# Mutating a nanobody against an antibiotic biosynthesis monooxygenase

The target was an antibiotic biosynthesis monooxygenase from Paracoccaceae.

Target sequence: MPYVISHFFPAGTAAQYEAAMRAMNGALGRIPEGQIAHVAGPVPGGFQVIAIQESKDSWDRFMTEVFAPLMGRGIKGGFTAPPTELAFEATHFYR

Starting nanobody, numbered sequentially along the chain: QVQLVETGGGSVQAGDSLTLSCAASERLSDNFFVGWYRQVPGKEREPVAALNWGNGRTNYADSVEGRFTISRDNAKNTMYLRMSSLKPEDTAVYYCAAIEAYSMFFPIIYWGQGTQVTVSS

Computed backbone of the complex, before any changes:
Amino acid sequence: MPYVISHFFPAGTAAQYEAAMRAMNGALGRIPEGQIAHVAGPVPGGFQVIAIQESKDSWDRFMTEVFAPLMGRGIKGGFTAPPTELAFEATHFYR
Amino acid sequence: QVQLVETGGGSVQAGDSLTLSCAASERLSDNFFVGWYRQVPGKEREPVAALNWGNGRTNYADSVEGRFTISRDNAKNTMYLRMSSLKPEDTAVYYCAAIEAYSMFFPIIYWGQGTQVTVSS
């Protein structure tokens, strides 16, 4: 079942998003394994990021095996406040 | 504010084992990741091992896989790095870190002070 993670960053900006993505892309060199889709953009009041993973397990693998090791080096210029999260397993998925 | 204290570093011979400990000042919630990182002078700090505090999933750098084991004791708010078959190239300052991950785009990182591990030929 696809797993959807939606994060809203209050007062977030494209530049903050791009800084975080540069840090990860520079370390990864490729799209995260198990990601079906990734969309992001400005919305009223901030910045929205939505990822669709093949499964919840694929998200947990990414967070543990890629994200956590990378964060030991730090990120400069990223978001400055915690996001609001909505995460769920999708029961319907259409392309 | 999470504070981390490493212990267990020291000098050993190649082939020996050593266990590092990292005690957290407060209980970590399930959205934390913890890890060990090491730094050789003149180089950037590199990841060694990581653990998802909530579910215990682990990850290891290729150079240590099969030799090092990260583990945790939830009741003591402590993580461990068991290092076996140590090599001179494992010589470094070892840091523990706790990462409060509200999102992959908004981590809060807490660092320990570091502990020296020296492996002689």

Every structure and outcome described here was predicted by computer, and none was measured in a laboratory.

## Step 1: N59→S

N59→S, in CDR2, ranked higher than the starting design and became the template. The asparagine had only rested against target E65. Serine kept that contact and hydrogen-bonded to the backbone of target T64, while binder I99 picked up target F67. A smaller polar side chain probably fitted more easily against this helix.

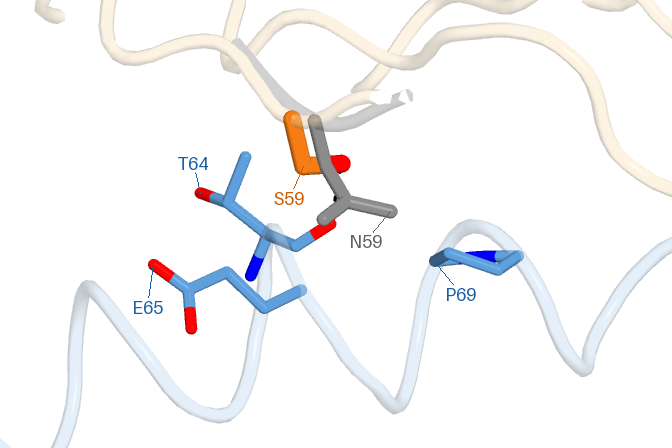
N59→S beside target T64, E65 and P69, with the old side chain gray, the new one orange and target residues blue. Here and below, any dashes link polar atoms that lie close in one sampled model; the description keeps to bonds found in a majority of the models.

## Step 2: Y102→F + F105→V

The CDR3 pair Y102→F + F105→V ranked far lower and was discarded. No reliable binding pose emerged. In the template, binder Y102 touched target P82, while F105 filled a largely hydrophobic pocket lined by target F9, Y17, A20, M21, H38, V49 and F79. Underfilling that pocket seems likelier to have mattered than losing a hydroxyl, although the mutations were not separated.

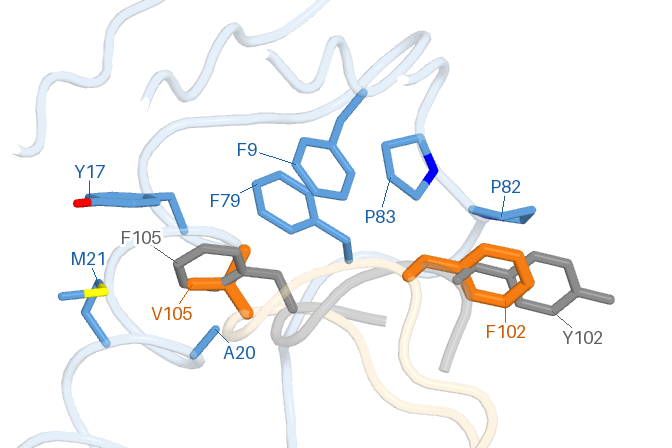
Y102→F + F105→V with target F9, Y17, A20, M21, F79, P82 and P83.

## Step 3: S59→N + F106→Y

S59→N + F106→Y was inferior by the score, so the template stayed. Restoring asparagine gave up the hydrogen bond to target T64. In CDR3, tyrosine covered the same target loop as phenylalanine, F79 through P83. Undoing step 1 could explain the decline by itself, leaving the effect of the added hydroxyl uncertain.

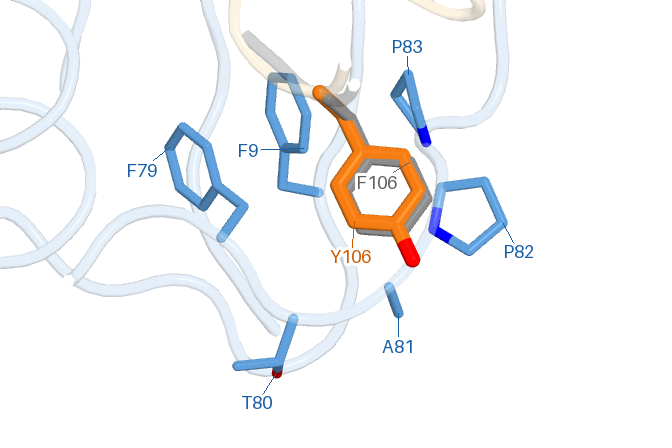
F106→Y with target F9 and the F79–P83 loop.

## Step 4: N52→Y + I99→F

With N52→Y + I99→F, the design fell far below the template and was dropped. The complex could not be modelled with confidence. Binder N52, in CDR2, had only grazed target T64, whereas I99, in CDR3, lay against target F67, A68 and M71. Either new ring might have crowded the helical face.

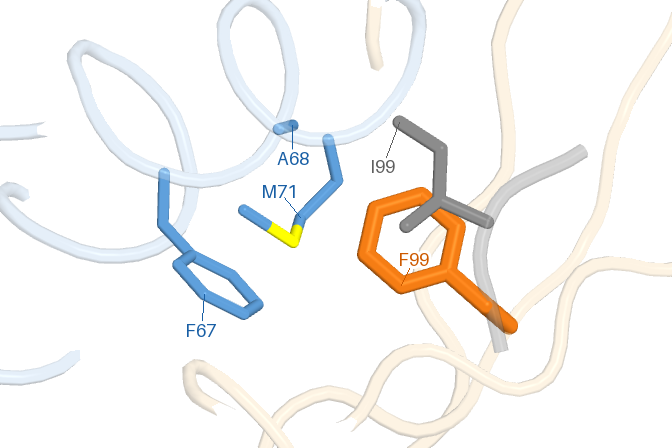
I99→F near target F67, A68 and M71.

## Step 5: I99→L + M104→D

I99→L + M104→D also ranked far lower and was rejected, with no dependable pose. Binder M104, in CDR3, had nestled among target W59, F62, M63 and F67. Burying a carboxylate there would mean stripping away its water with no charged partner in return. That is the more plausible cause, though the change of branching at binder position 99 may have contributed.

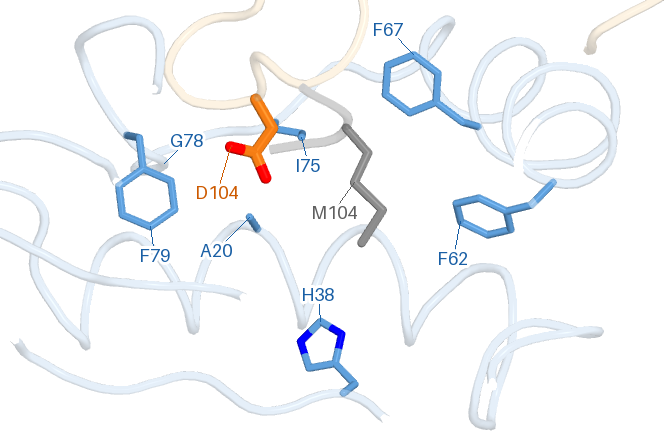
M104→D, with the variant overlaid on the earlier design's pose, among target A20, H38, F62, F67, I75 and F79.

## Step 6: A50→T

A50→T, in CDR2, left the ranking essentially unchanged and was not kept. Alanine had just brushed target T64, A68 and P69. Threonine made fuller contact with A68 and P69 and hydrogen-bonded to the T64 backbone, but binder S59 lost its own bond to that backbone. The exchange may have cancelled out, even with binder Y102 now reaching target P83.

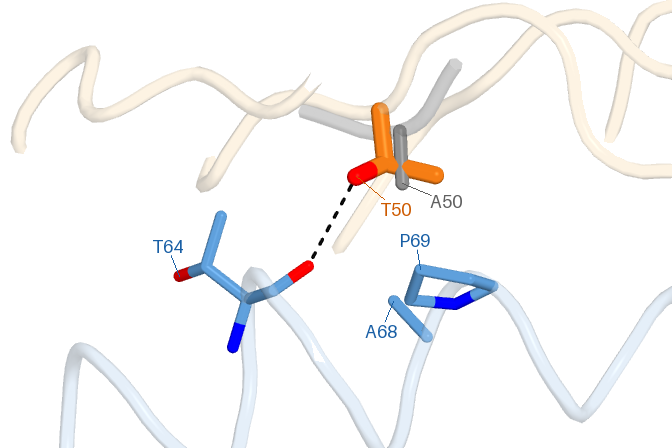
A50→T beside target T64, A68 and P69.

## Step 7: I109→A

The CDR3 mutation I109→A ranked lower and was set aside. Isoleucine had leaned on target M71, whereas alanine made no lasting contact. Framework residues Y37 and W111 took up M71, and binder M104 reached target V66. However, binder F33, Y37 and S59 lost interactions with target A68, P69 and T64, respectively. The isoleucine's bulk may have helped seat the nanobody along the helix.

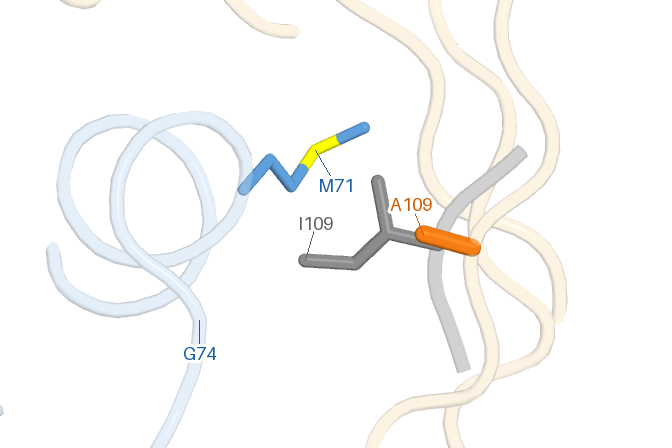
I109→A near target M71 and G74.

## Step 8: F105→L + F106→V

F105→L + F106→V proved far inferior by the score and was abandoned. The prediction gave no trustworthy arrangement of the two chains. Binder F105 had occupied the hydrophobic pocket, and F106 had covered the target's F79–P83 loop. Both replacements were still nonpolar, which suggests that size or a flat ring mattered at one or both positions.

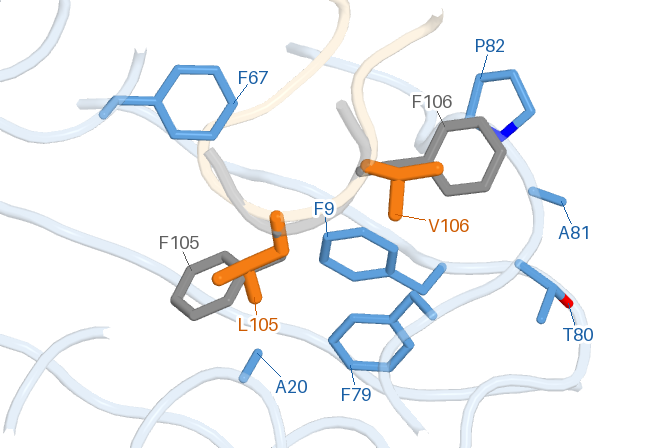
F105→L + F106→V with target F9, A20, F67 and F79–P82.

## Step 9: R57→E

On its own, R57→E in CDR2 ranked far lower, and the template was retained. The variant had no credible pose. Arginine had formed a salt bridge with target D57 and lain along target D60, R61 and T64. Although it sat near the like charge of R61, reversing its charge probably replaced attraction to the two aspartates with repulsion.

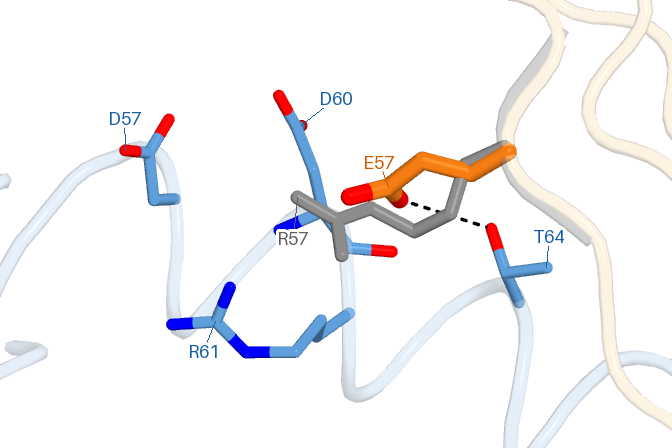
R57→E facing target D57, D60, R61 and T64.

## Step 10: Y102→H + P107→F

Y102→H + P107→F, both in CDR3, was superior by the score and became the template. Histidine touched target P82, as tyrosine had. Phenylalanine kept the proline's contacts with target F67, M71 and I75 and extended to G74. Binder I109 gained target G72 as Y37 lost it, and binder M104 lost target M63. Better coverage of a nonpolar patch is a reasonable explanation, but neither mutation was tested alone.

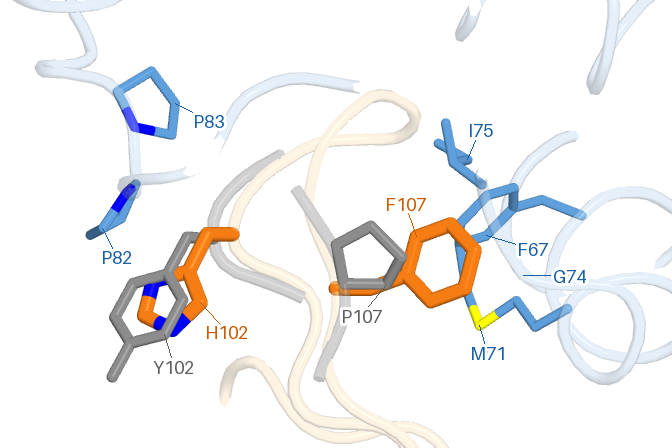
Y102→H + P107→F with target F67, M71, G74, I75, P82 and P83.

## Step 11: N55→F

N55→F, in CDR2, ranked below the template and was not adopted. Asparagine had hydrogen-bonded to target D60. Phenylalanine lay against target K56 and D60 but could not supply that bond, and binder I109 slipped off target G72. This charged surface apparently suited a hydrogen-bond donor better than a nonpolar ring.

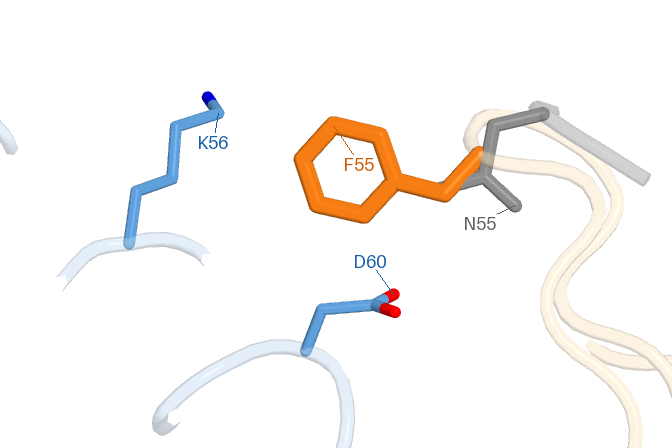
N55→F beside target K56 and D60.

## Step 12: S59→D + I109→Y

The combination S59→D + I109→Y ranked far lower and was discarded. Its placement on the target was unresolved. Binder S59 had bonded to the target's T64 backbone and touched E65, which an aspartate might repel. Binder I109 had rested on target G72, where tyrosine might have been too bulky. Either could have been responsible.

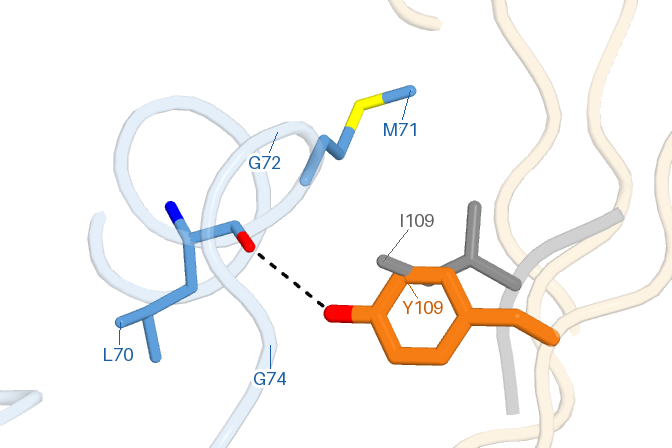
I109→Y near target L70, M71, G72 and G74.

## Step 13: F106→I

F106→I was far inferior to the template by the score and was rejected. This mutation alone left no convincing pose. Phenylalanine had spread across target F79, T80, A81, P82 and P83. Aromatic faces stack well against prolines, and the branched isoleucine presumably could not cover the same surface. Tyrosine had preserved these contacts in step 3, consistent with a need for the ring.

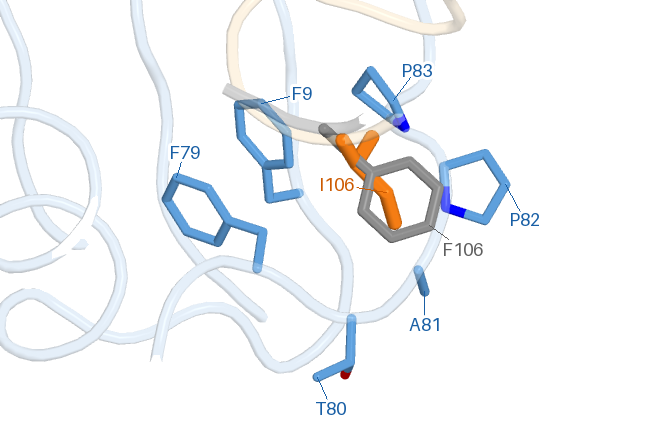
F106→I with target F9 and the F79–P83 loop.

## Step 14: I99→Y + F107→L

I99→Y + F107→L ranked far lower and was not carried forward. Isoleucine had only skimmed target A68, while tyrosine reached target F67 and M71. Leucine kept target F67 and I75 and added L70, but gave up M71 and G74. Binder Y37 and P47 gained target A68 as F33 lost it, and binder I109 lost target G72. The nanobody seems to have shifted along the helix, although these contacts do not readily explain so large a drop.

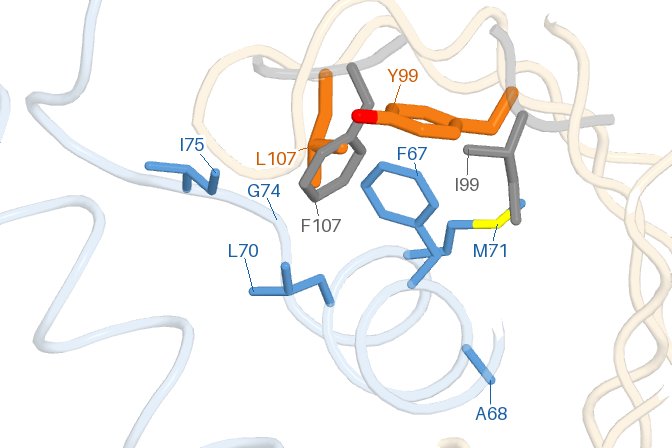
I99→Y + F107→L with target F67, A68, L70, M71, G74 and I75.

## Step 15: R57→K + H102→A

After R57→K + H102→A the ranking was far lower, and the template stood. No pose was predicted with assurance. Binder R57 had bridged target D57 and D60, and H102 had touched target P82. Lysine kept the charge but lacked arginine's broad hydrogen-bonding group, while alanine removed the ring beside the proline. The two losses could not be disentangled.

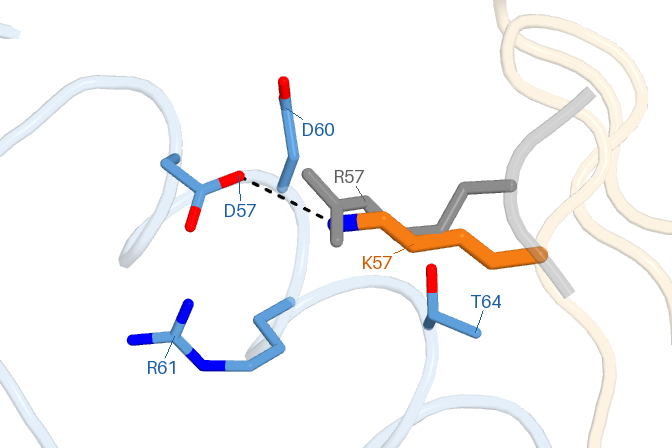
R57→K facing target D57, D60, R61 and T64.

## Step 16: S103→M

S103→M, in CDR3, ranked far below the template and was dropped. Serine had hydrogen-bonded to H7, on a target strand, and touched target P83. Methionine still touched both and reached target E85, but the hydrogen bond disappeared, as did the contact between binder I109 and target G72. The site probably favored a small polar group over a long nonpolar one.

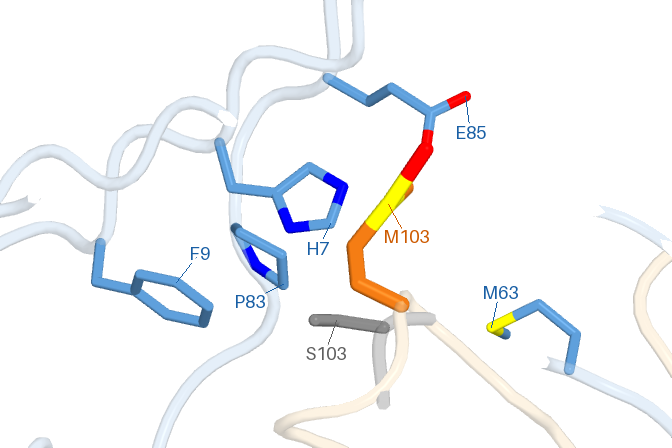
S103→M with target H7, F9, M63, P83 and E85.

## Step 17: F33→Y + A50→M

F33→Y + A50→M ranked higher and became the template. In CDR1, tyrosine kept the phenylalanine's contacts with target M63, T64 and A68. Methionine covered target A68 as well as P69, where alanine had reached only P69. Binder Y37 gained a hydrogen bond to the P69 backbone, and M104 regained target M63. The pair may have settled the nanobody more snugly on the helix, with neither mutation separately creditable.

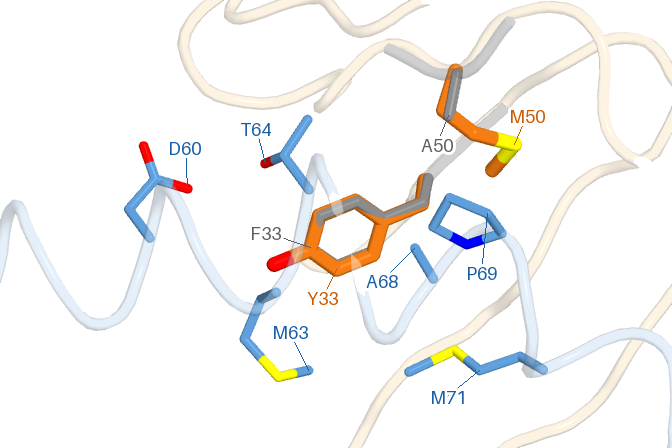
F33→Y + A50→M with target D60, M63, T64, A68, P69 and M71.

## Step 18: S59→T

S59→T was superior by the score and took over as the template. Threonine kept the contact with target E65 but lost serine's interactions with T64, including the hydrogen bond, so that bond was evidently dispensable. Binder R57 gained a salt bridge to E65, F106 gained target P83, and F105 lost target F9. The benefit may have been indirect, through the neighboring arginine.

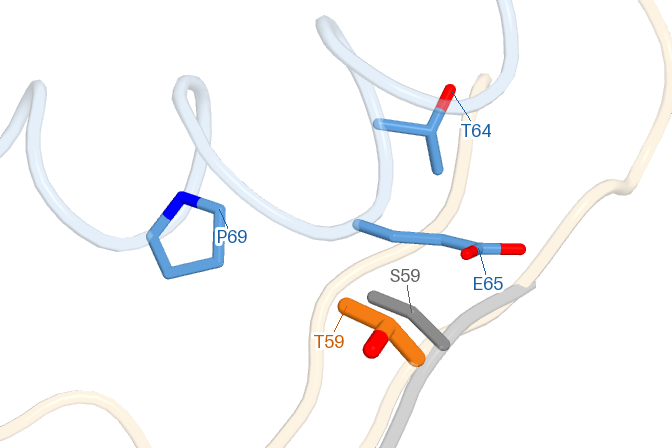
S59→T beside target T64, E65 and P69.

## Step 19: M104→L + F105→N

M104→L + F105→N ranked far lower and was rejected. Leucine kept target W59, F62, M63 and F67 but no longer reached M24 or P32. Asparagine touched target F9, A20 and F79, giving up the phenylalanine's contacts with Y17, M21, M24 and H38. Binder Y37 also lost contact with target P69. Together, the shorter side chains probably left the pocket underfilled, with a polar amide in nonpolar surroundings.

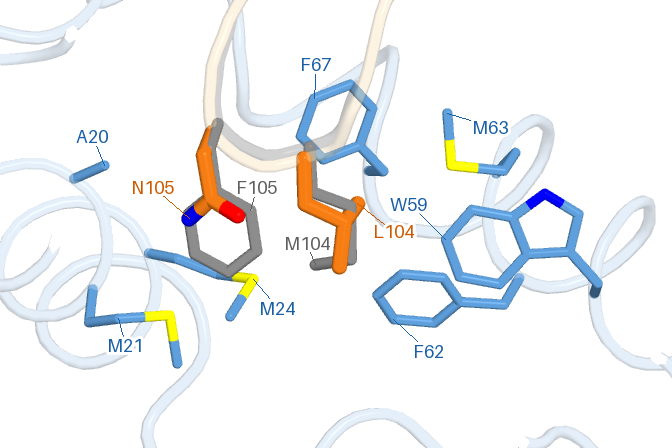
M104→L + F105→N with target A20, M21, M24, W59, F62, M63 and F67.

## What the predictions favor

The best design was the template from step 18, carrying F33→Y + A50→M + N59→T + Y102→H + P107→F relative to the start. It ranked far higher than the starting nanobody, and its interface was confidently predicted.

Final sequence: QVQLVETGGGSVQAGDSLTLSCAASERLSDNFYVGWYRQVPGKEREPVAMLNWGNGRTTYADSVEGRFTISRDNAKNTMYLRMSSLKPEDTAVYYCAAIEAHSMFFFIIYWGQGTQVTVSS

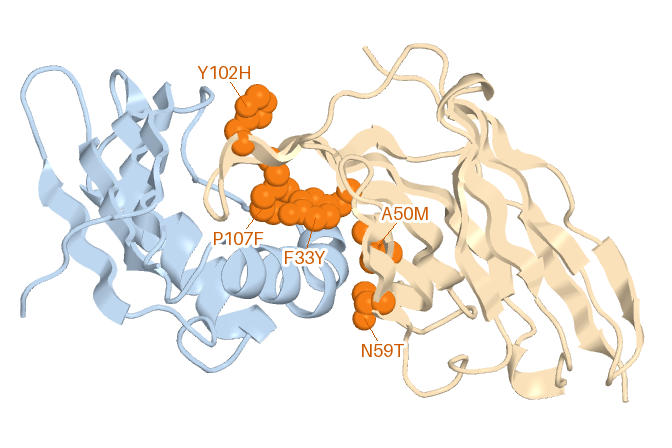
The final complex, with the target pale blue, the binder pale orange and side chains that differ from the start shown as orange spheres.

The predictions favored a large hydrophobic CDR3 core. Binder M104 and F105 filled the pocket around target Y17, M21, M24, W59 and F62, F106 covered the target's F79–P83 loop, and F107 lay over target F67, M71 and I75. The evidence for an aromatic ring was clearest at position 106, since the other three were only mutated in pairs. Nearby, the binder fared best with a small polar residue at 103, although S103 was not among the final contacts, and with isoleucine at 99 and 109.

Along the target's T64–G72 stretch, the favored binder offered Y33, M50 and a small hydroxyl-bearing residue at 59, preferably threonine, with framework Y37 hydrogen-bonding to the target backbone. The acidic patch of target D57, D60 and E65 was best met by arginine at binder position 57 and hydrogen-bond donors at 52 and 55.

The changes to avoid, on these predictions, were smaller or polar side chains in the hydrophobic core, a long nonpolar residue at binder position 103, and negative charge or nonpolar rings facing the target's aspartates.